User: How does this starting antibody Fv sit on its target, a bacterial DUF503 domain-containing protein?

Target: MVVVGAVKIELYIHGAQGLKEKRSVVKRVLNRLRENFPVSAAEVEDMDLHQKAVIACALVTNDKSHANSVLDKLVDYLVGTGLCEVGRASIELINL

Starting design: VH: DVQLQQSGAELVRPGASVKLSCKASGYTFTKEVMHWVKQTPVHGLEWIGAIDPADGIQAYSQKFKGKATKTADKSSSTAYMELRSLTSEDSAVYYCTINLIPKTALDYWGQGTLVTVSS VL: DIVMTQSPKSMSMSVGERVTLSCKASENVRNYVSWYQQKPEQSPKLLIYGASNRHTGVPDRFTGSGSATDFTLTLSSVQAEDLADYYCGQAKGGFGTFGAGTKLELK

Advisor: It lies across helices and a neighboring loop. All structures and binding outcomes here are computed predictions, not measurements. Numbering is sequential along each chain; binder residues are marked VH or VL, and unmarked ones are the target's.

VH D52 forms salt bridges with R28 and R32, VH D55 pairs with R28, and the backbones of VH T30 and VH K31 hydrogen-bond to R32. VH I57 lies along S24, V25 and R28. VH V33 rests against R32, T81 and L83, with VH A59 also on L83. VH H35, VH N99 and VH K65 hydrogen-bond to the backbone at T81, G80 and G15, respectively. VL Y32 covers D76 and V79 and hydrogen-bonds to D76, VL K92 pairs with E85, and VL F95 sits against G80.

User: What do VH L100R and VH A105G do?

Advisor: Predicted binding is improved, and this variant becomes the baseline, the design on which further edits are made. Neither CDR-H3 position has a lasting target contact before or after, and the salt bridge from VH D55 to R28 disappears. The contacts don't explain the gain.

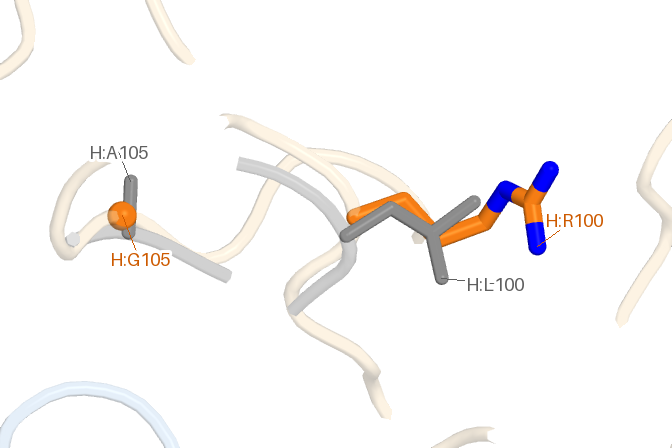
VH L100R and VH A105G, with old side chains gray and new ones orange; target residues, blue in close-ups, are too distant to appear here. Throughout, dashed lines are the polar contacts of just the one model drawn; the text counts only contacts that most of the models share.

User: What about VH Q58E with VL F95Q?

Advisor: Predicted binding is essentially unchanged, so the baseline stays. VH position 58 engages the target in neither form. VL F95 has no stable contact in this baseline, and glutamine only grazes H14, so little seems lost or gained.

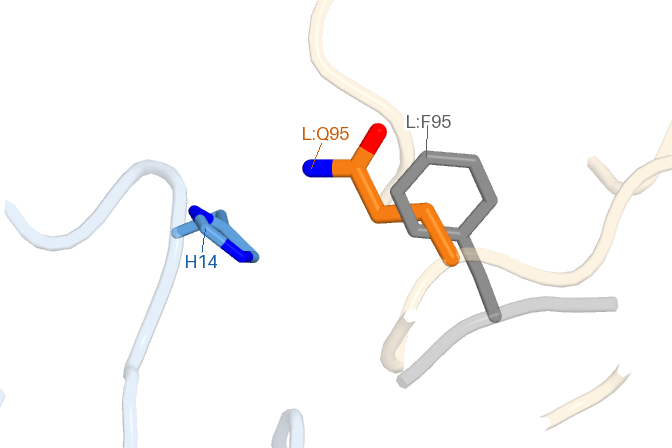
VL F95Q beside target H14.

User: And VH T104N with VL K92L?

Advisor: This variant comes out ahead in the prediction, and both edits carry forward. VL K92 by now only brushes V79, E85 and V86. Leucine packs against V86 and makes a backbone-to-backbone hydrogen bond with that strand residue. VH T104 rests on V79 and G80, whereas asparagine just skims G80. The nonpolar fit at V86 plausibly helps, though neither edit is isolated.

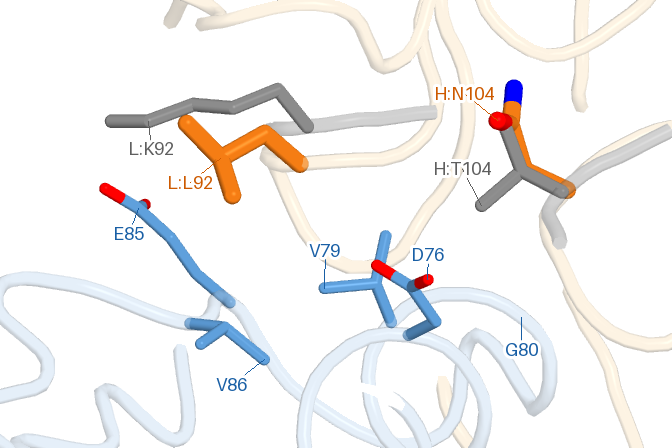
VL K92L and VH T104N with target D76, V79, G80, E85 and V86.

User: How do VH K31M and VH A54V fare?

Advisor: Predicted affinity is higher, making this the baseline. VH position 31 keeps its hydrogen bond to R32, which uses the binder's backbone and needs no lysine. VH A54 hardly reaches R28 and R32, while the larger valine settles against R28, and the VH D55 salt bridge returns. A snugger fit around R28 may explain the pair's gain.

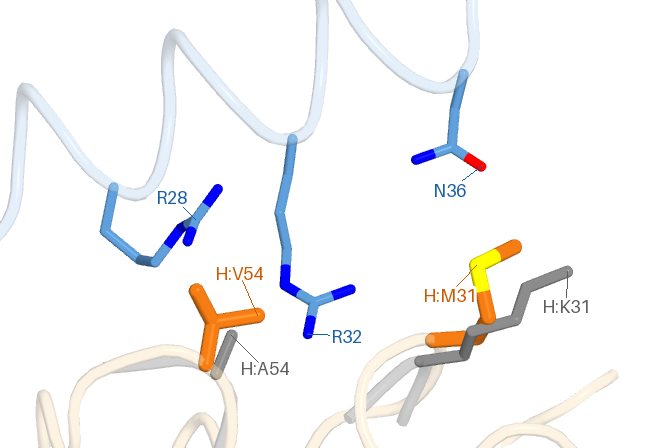
VH K31M and VH A54V near target R28, R32 and N36.

User: What happens with VH T30S and VH D55Y?

Advisor: The calculation strongly disfavors them. In the baseline, the VH T30 backbone bonds to R32 and VH D55 pairs with R28. The variant has no reliable placement, so its contacts are unknown. Serine could keep a backbone bond, but tyrosine cannot supply aspartate's charge.

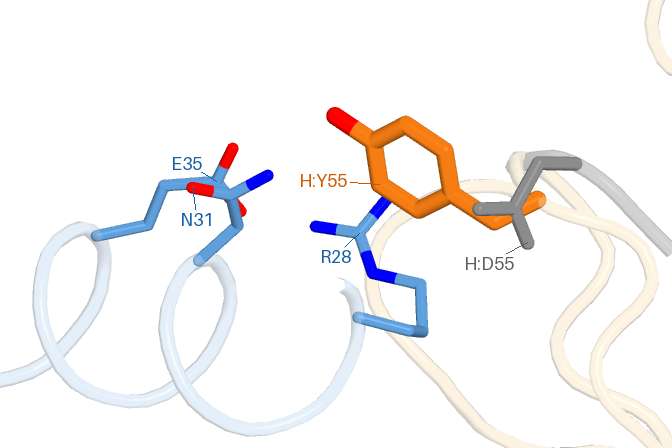
VH D55Y laid onto the baseline pose, near target R28, N31 and E35.

User: And VH D52Y with VL Y32F?

Advisor: Predicted binding is sharply reduced, and how the variant docks is uncertain. The edits remove both the carboxylate bridging R28 and R32 and the hydroxyl suited to bonding with D76. Either loss could matter.

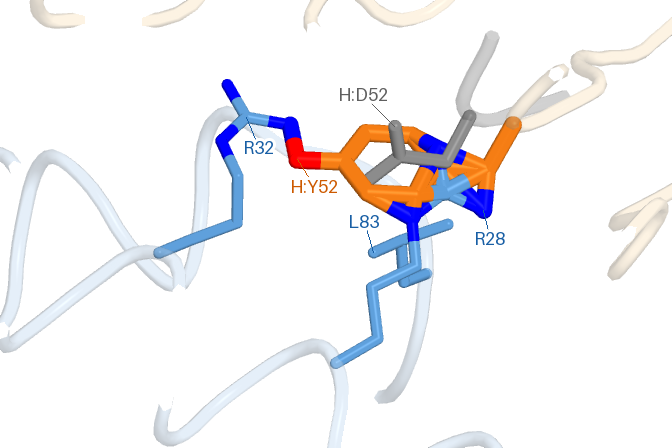
VH D52Y with target R28, R32 and L83.

User: How about VH D55E with VL F95H?

Advisor: The predicted effect is strongly negative. VL F95 now lies against H14, as does its histidine replacement. Glutamate keeps the charge of VH D55 but loses the salt bridge to R28, suggesting that side-chain length matters as well as charge.

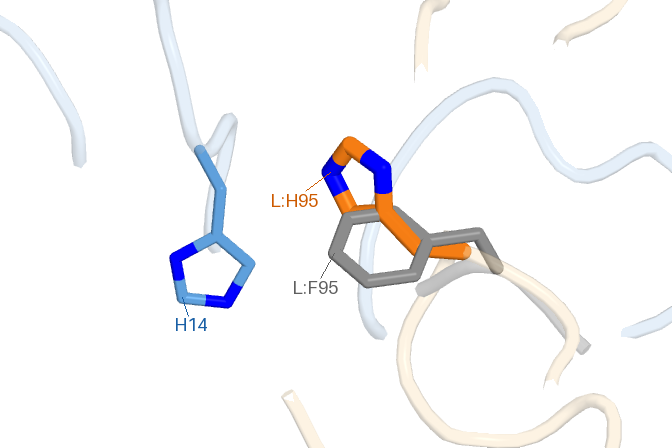
VL F95H beside target H14.

User: What do VH D52P and VL L92N give?

Advisor: They come out far behind in the prediction, without a trustworthy pose. Proline removes the acid serving R28 and R32 and may distort CDR-H2, while asparagine puts a polar group where leucine meets the nonpolar V86.

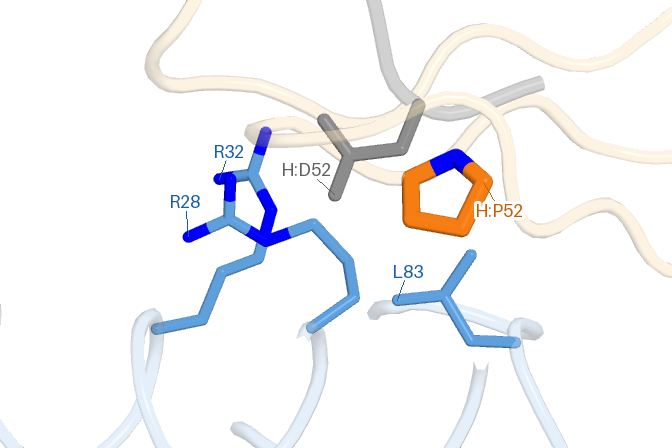
VH D52P laid onto the baseline pose, with target R28, R32 and L83.

User: And VH D55S with VH N104H?

Advisor: Predicted affinity is much lower. Serine touches R28 but cannot form aspartate's salt bridge. Histidine packs against G80, where VH N104 only skims V79 and G80, and VH D52 gains contact with L83. The added packing may be a poor trade for the charge pair.

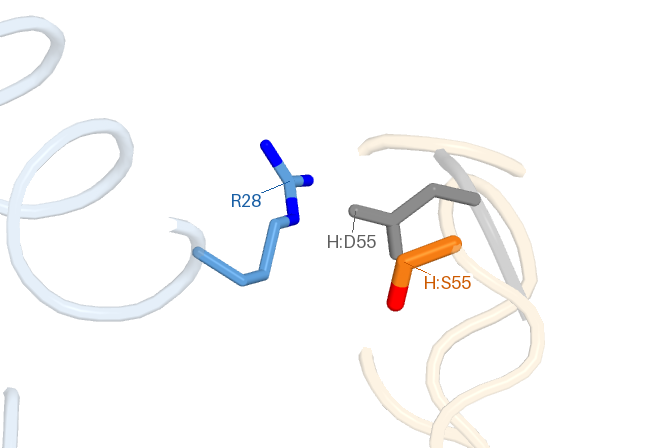
VH D55S beside target R28.

User: What comes of VH H35N with VH I57P?

Advisor: Predicted binding is greatly reduced, and no dependable pose emerges. In the baseline, VH H35 hydrogen-bonds to the T81 backbone and VH I57 covers the helical residues S24, V25 and R28. The shorter asparagine may not reach that backbone, and proline offers less nonpolar surface while constraining the chain.

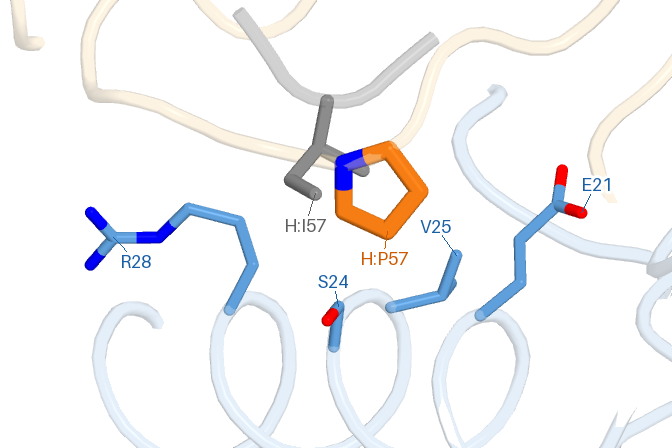
VH I57P laid onto the baseline pose, near target E21, S24, V25 and R28.

User: What about VH V54I with VL G93L?

Advisor: This variant is heavily disfavored by the calculation. Isoleucine meets R28 as valine does. VL G93 lightly touches H14 and E85; leucine there only grazes E85, and VL L92 loses its packing against V86. Replacing the flexible glycine may shift CDR-L3 off that strand.

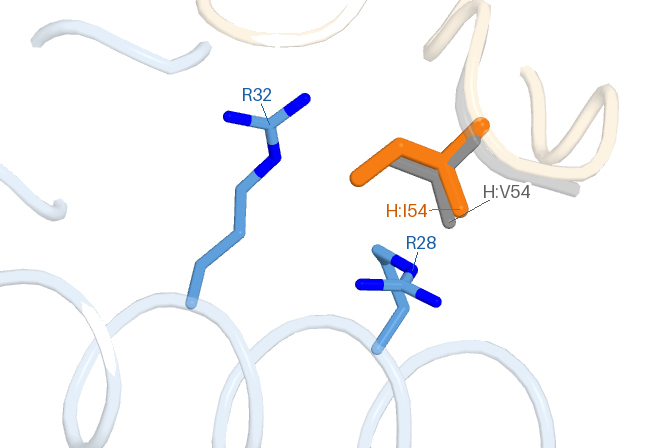
VH V54I with target R28 and R32.

User: How do VH P102F and VL R30S compare?

Advisor: The predicted effect is about neutral, and neither is kept. VH P102 brushes D76, and phenylalanine adds only glancing contacts with F37 and Y77. Serine gives up the faint contacts of VL R30 with V86 and G87. Both positions seem peripheral.

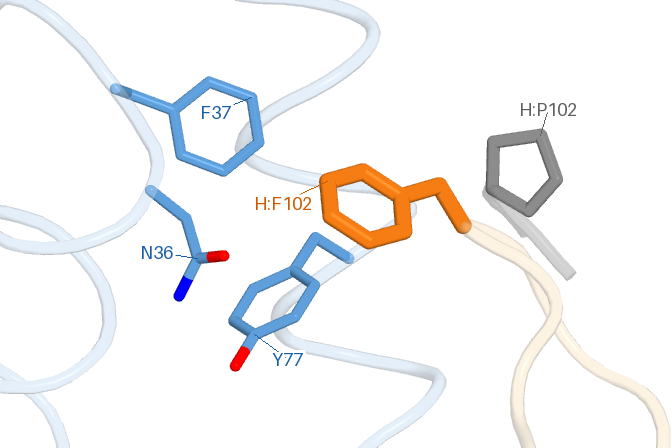
VH P102F near target N36, F37 and Y77.

User: And VH D55N with VL G94E?

Advisor: Predicted affinity is far lower. Asparagine, shaped like aspartate but neutral, rests on R28 without the salt bridge. VL G94 skims G82, C84 and E85, whereas glutamate lies against H14, and VH D52 picks up L83. The missing salt bridge is again a plausible cause, though losing glycine may contribute.

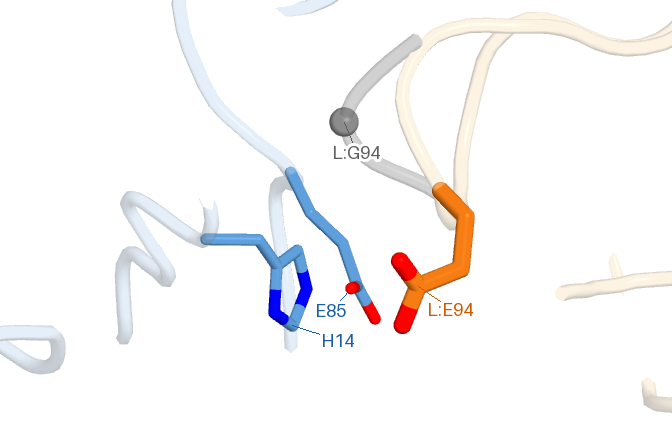
VL G94E near target H14 and E85, with the baseline binder laid onto the variant's pose.

User: What do VH P102K and VL Y32H do?

Advisor: The pair comes out behind in the prediction. Lysine packs against Y77, where proline only brushes D76. Histidine still covers D76 and V79 but lacks tyrosine's hydrogen bond to D76, perhaps because it is shorter. That loss may outweigh the new contact.

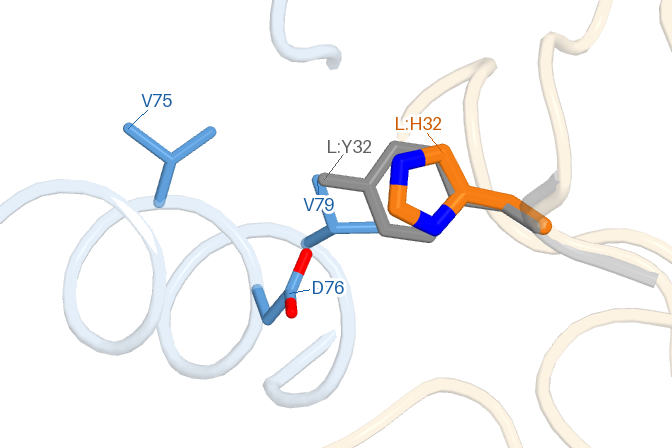
VL Y32H with target V75, D76 and V79.

User: How about VH A59M with VL G94T?

Advisor: Predicted binding is reduced. Methionine rests on L83 as alanine does. Threonine trades glycine's faint contacts with G82 and C84 for one with H14, still grazing E85, and VL L92 no longer packs against V86. As with its neighbor, the glycine at VL position 94 may help the loop present that leucine.

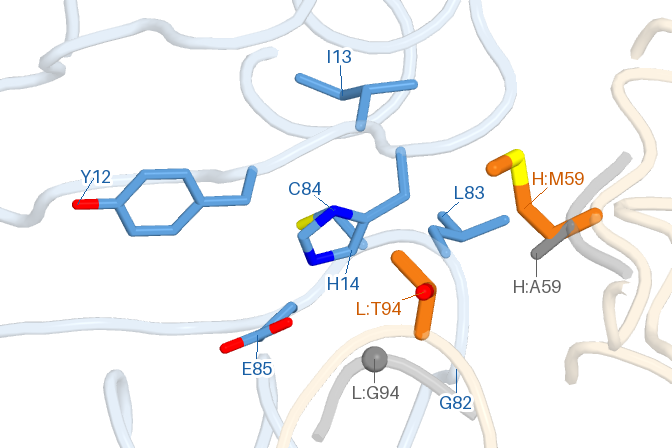
VH A59M and VL G94T near target H14, G82, L83, C84 and E85.

User: And VH V33I with VL Y32R?

Advisor: The predicted effect is strongly negative. Isoleucine keeps valine's contacts with T81 and L83, and arginine stays on V79 while replacing tyrosine's hydrogen bond to D76 with a salt bridge. Nearby contacts rearrange, however. VH H35 switches its backbone partner from T81 to G80, VH N99 loses its bond to G80, VH K103 stops packing against D76, and VH W47 and VH A50 meet G82. The new side chains may disturb the fit more than a salt bridge can repay.

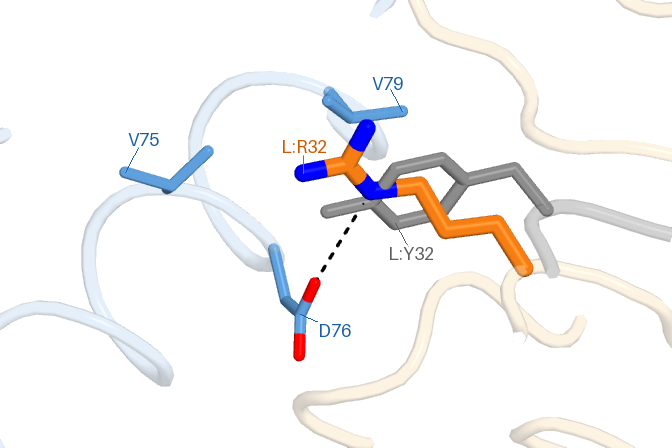
VL Y32R with target V75, D76 and V79.

User: What happens with VH I57E and VH A59V?

Advisor: They fall far behind in the prediction. Valine keeps alanine's contact with L83. Glutamate gives up isoleucine's packing against S24 and V25, hydrogen-bonds to S24 and forms a salt bridge with R28. Meanwhile VH D52 and VH D55 lose their bridges to R28, and VH V54 its packing there. The added acid seems to compete for an arginine that already has partners.

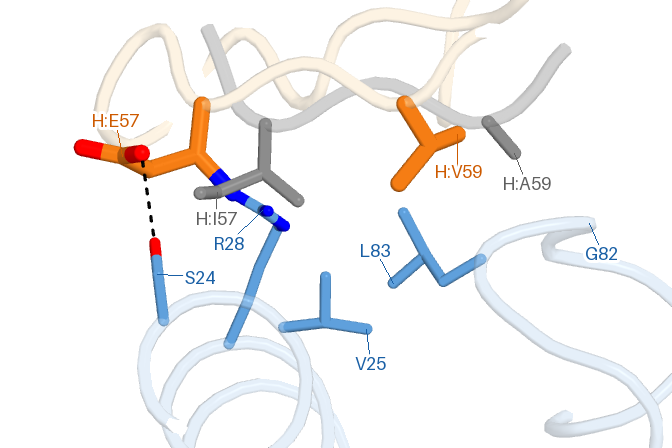
VH I57E and VH A59V with target S24, V25, R28, G82 and L83.

User: How do VH V33D and VL F95Y fare?

Advisor: The calculation strongly disfavors this variant, and the binder sits differently. Aspartate pairs with R28 and R32 in place of valine's packing against T81 and L83, and tyrosine loses phenylalanine's contact with H14. New salt bridges apparently do not make up for the lost nonpolar fit.

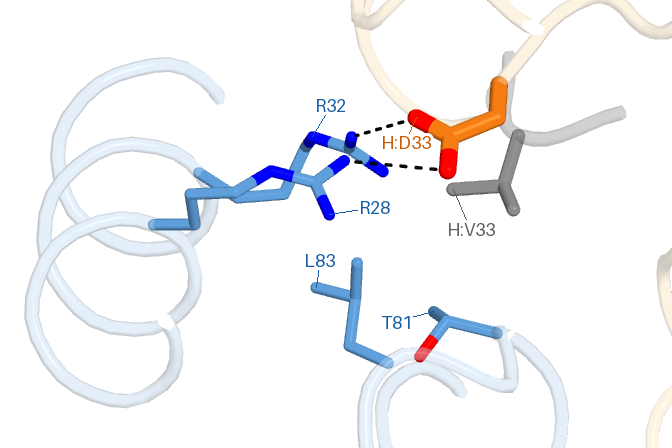
VH V33D with target R28, R32, T81 and L83.

User: Which design is best overall?

Advisor: It is the baseline carrying VH K31M, VH A54V, VH L100R, VH T104N, VH A105G and VL K92L. Its predicted affinity is much higher than the starting design's, and its interface is modelled with confidence.

Final design: VH: DVQLQQSGAELVRPGASVKLSCKASGYTFTMEVMHWVKQTPVHGLEWIGAIDPVDGIQAYSQKFKGKATKTADKSSSTAYMELRSLTSEDSAVYYCTINRIPKNGLDYWGQGTLVTVSS VL: DIVMTQSPKSMSMSVGERVTLSCKASENVRNYVSWYQQKPEQSPKLLIYGASNRHTGVPDRFTGSGSATDFTLTLSSVQAEDLADYYCGQALGGFGTFGAGTKLELK

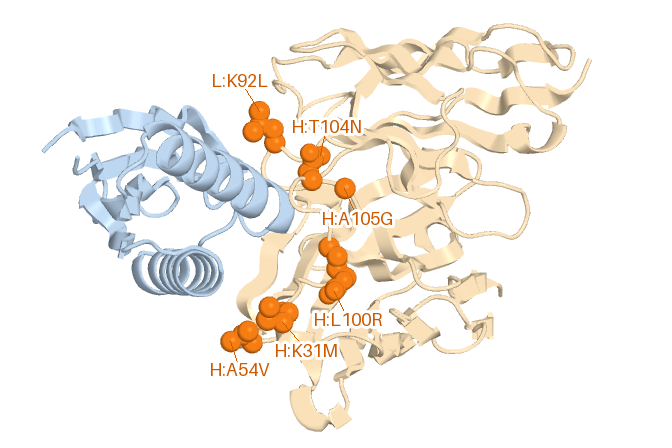
The whole final complex, with the target pale blue, the binder pale orange and side chains that differ from the start as orange spheres.

User: What does this target want from a binder?

Advisor: The edits come in pairs, so each position's role is an inference. The predictions favor aspartates at VH D52, facing R28 and R32, and VH D55, facing R28, with nonpolar VH V54 and VH I57 packed around R28. Every variant replacing either aspartate falls far behind, even with glutamate at VH position 55.

Around G80 to L83, they favor compact nonpolar residues at VH V33 and VH A59, with polar VH H35 and VH N99 bonding to the target's backbone. On the other chain, they favor VL Y32, which both covers V79 and bonds to D76, and nonpolar VL L92 against V86, followed by flexible VL G93 and VL G94.

The predictions argue against extra acids near R28, prolines at VH positions 52 and 57, side chains on those two glycines, and new salt bridges that come at the cost of established contacts.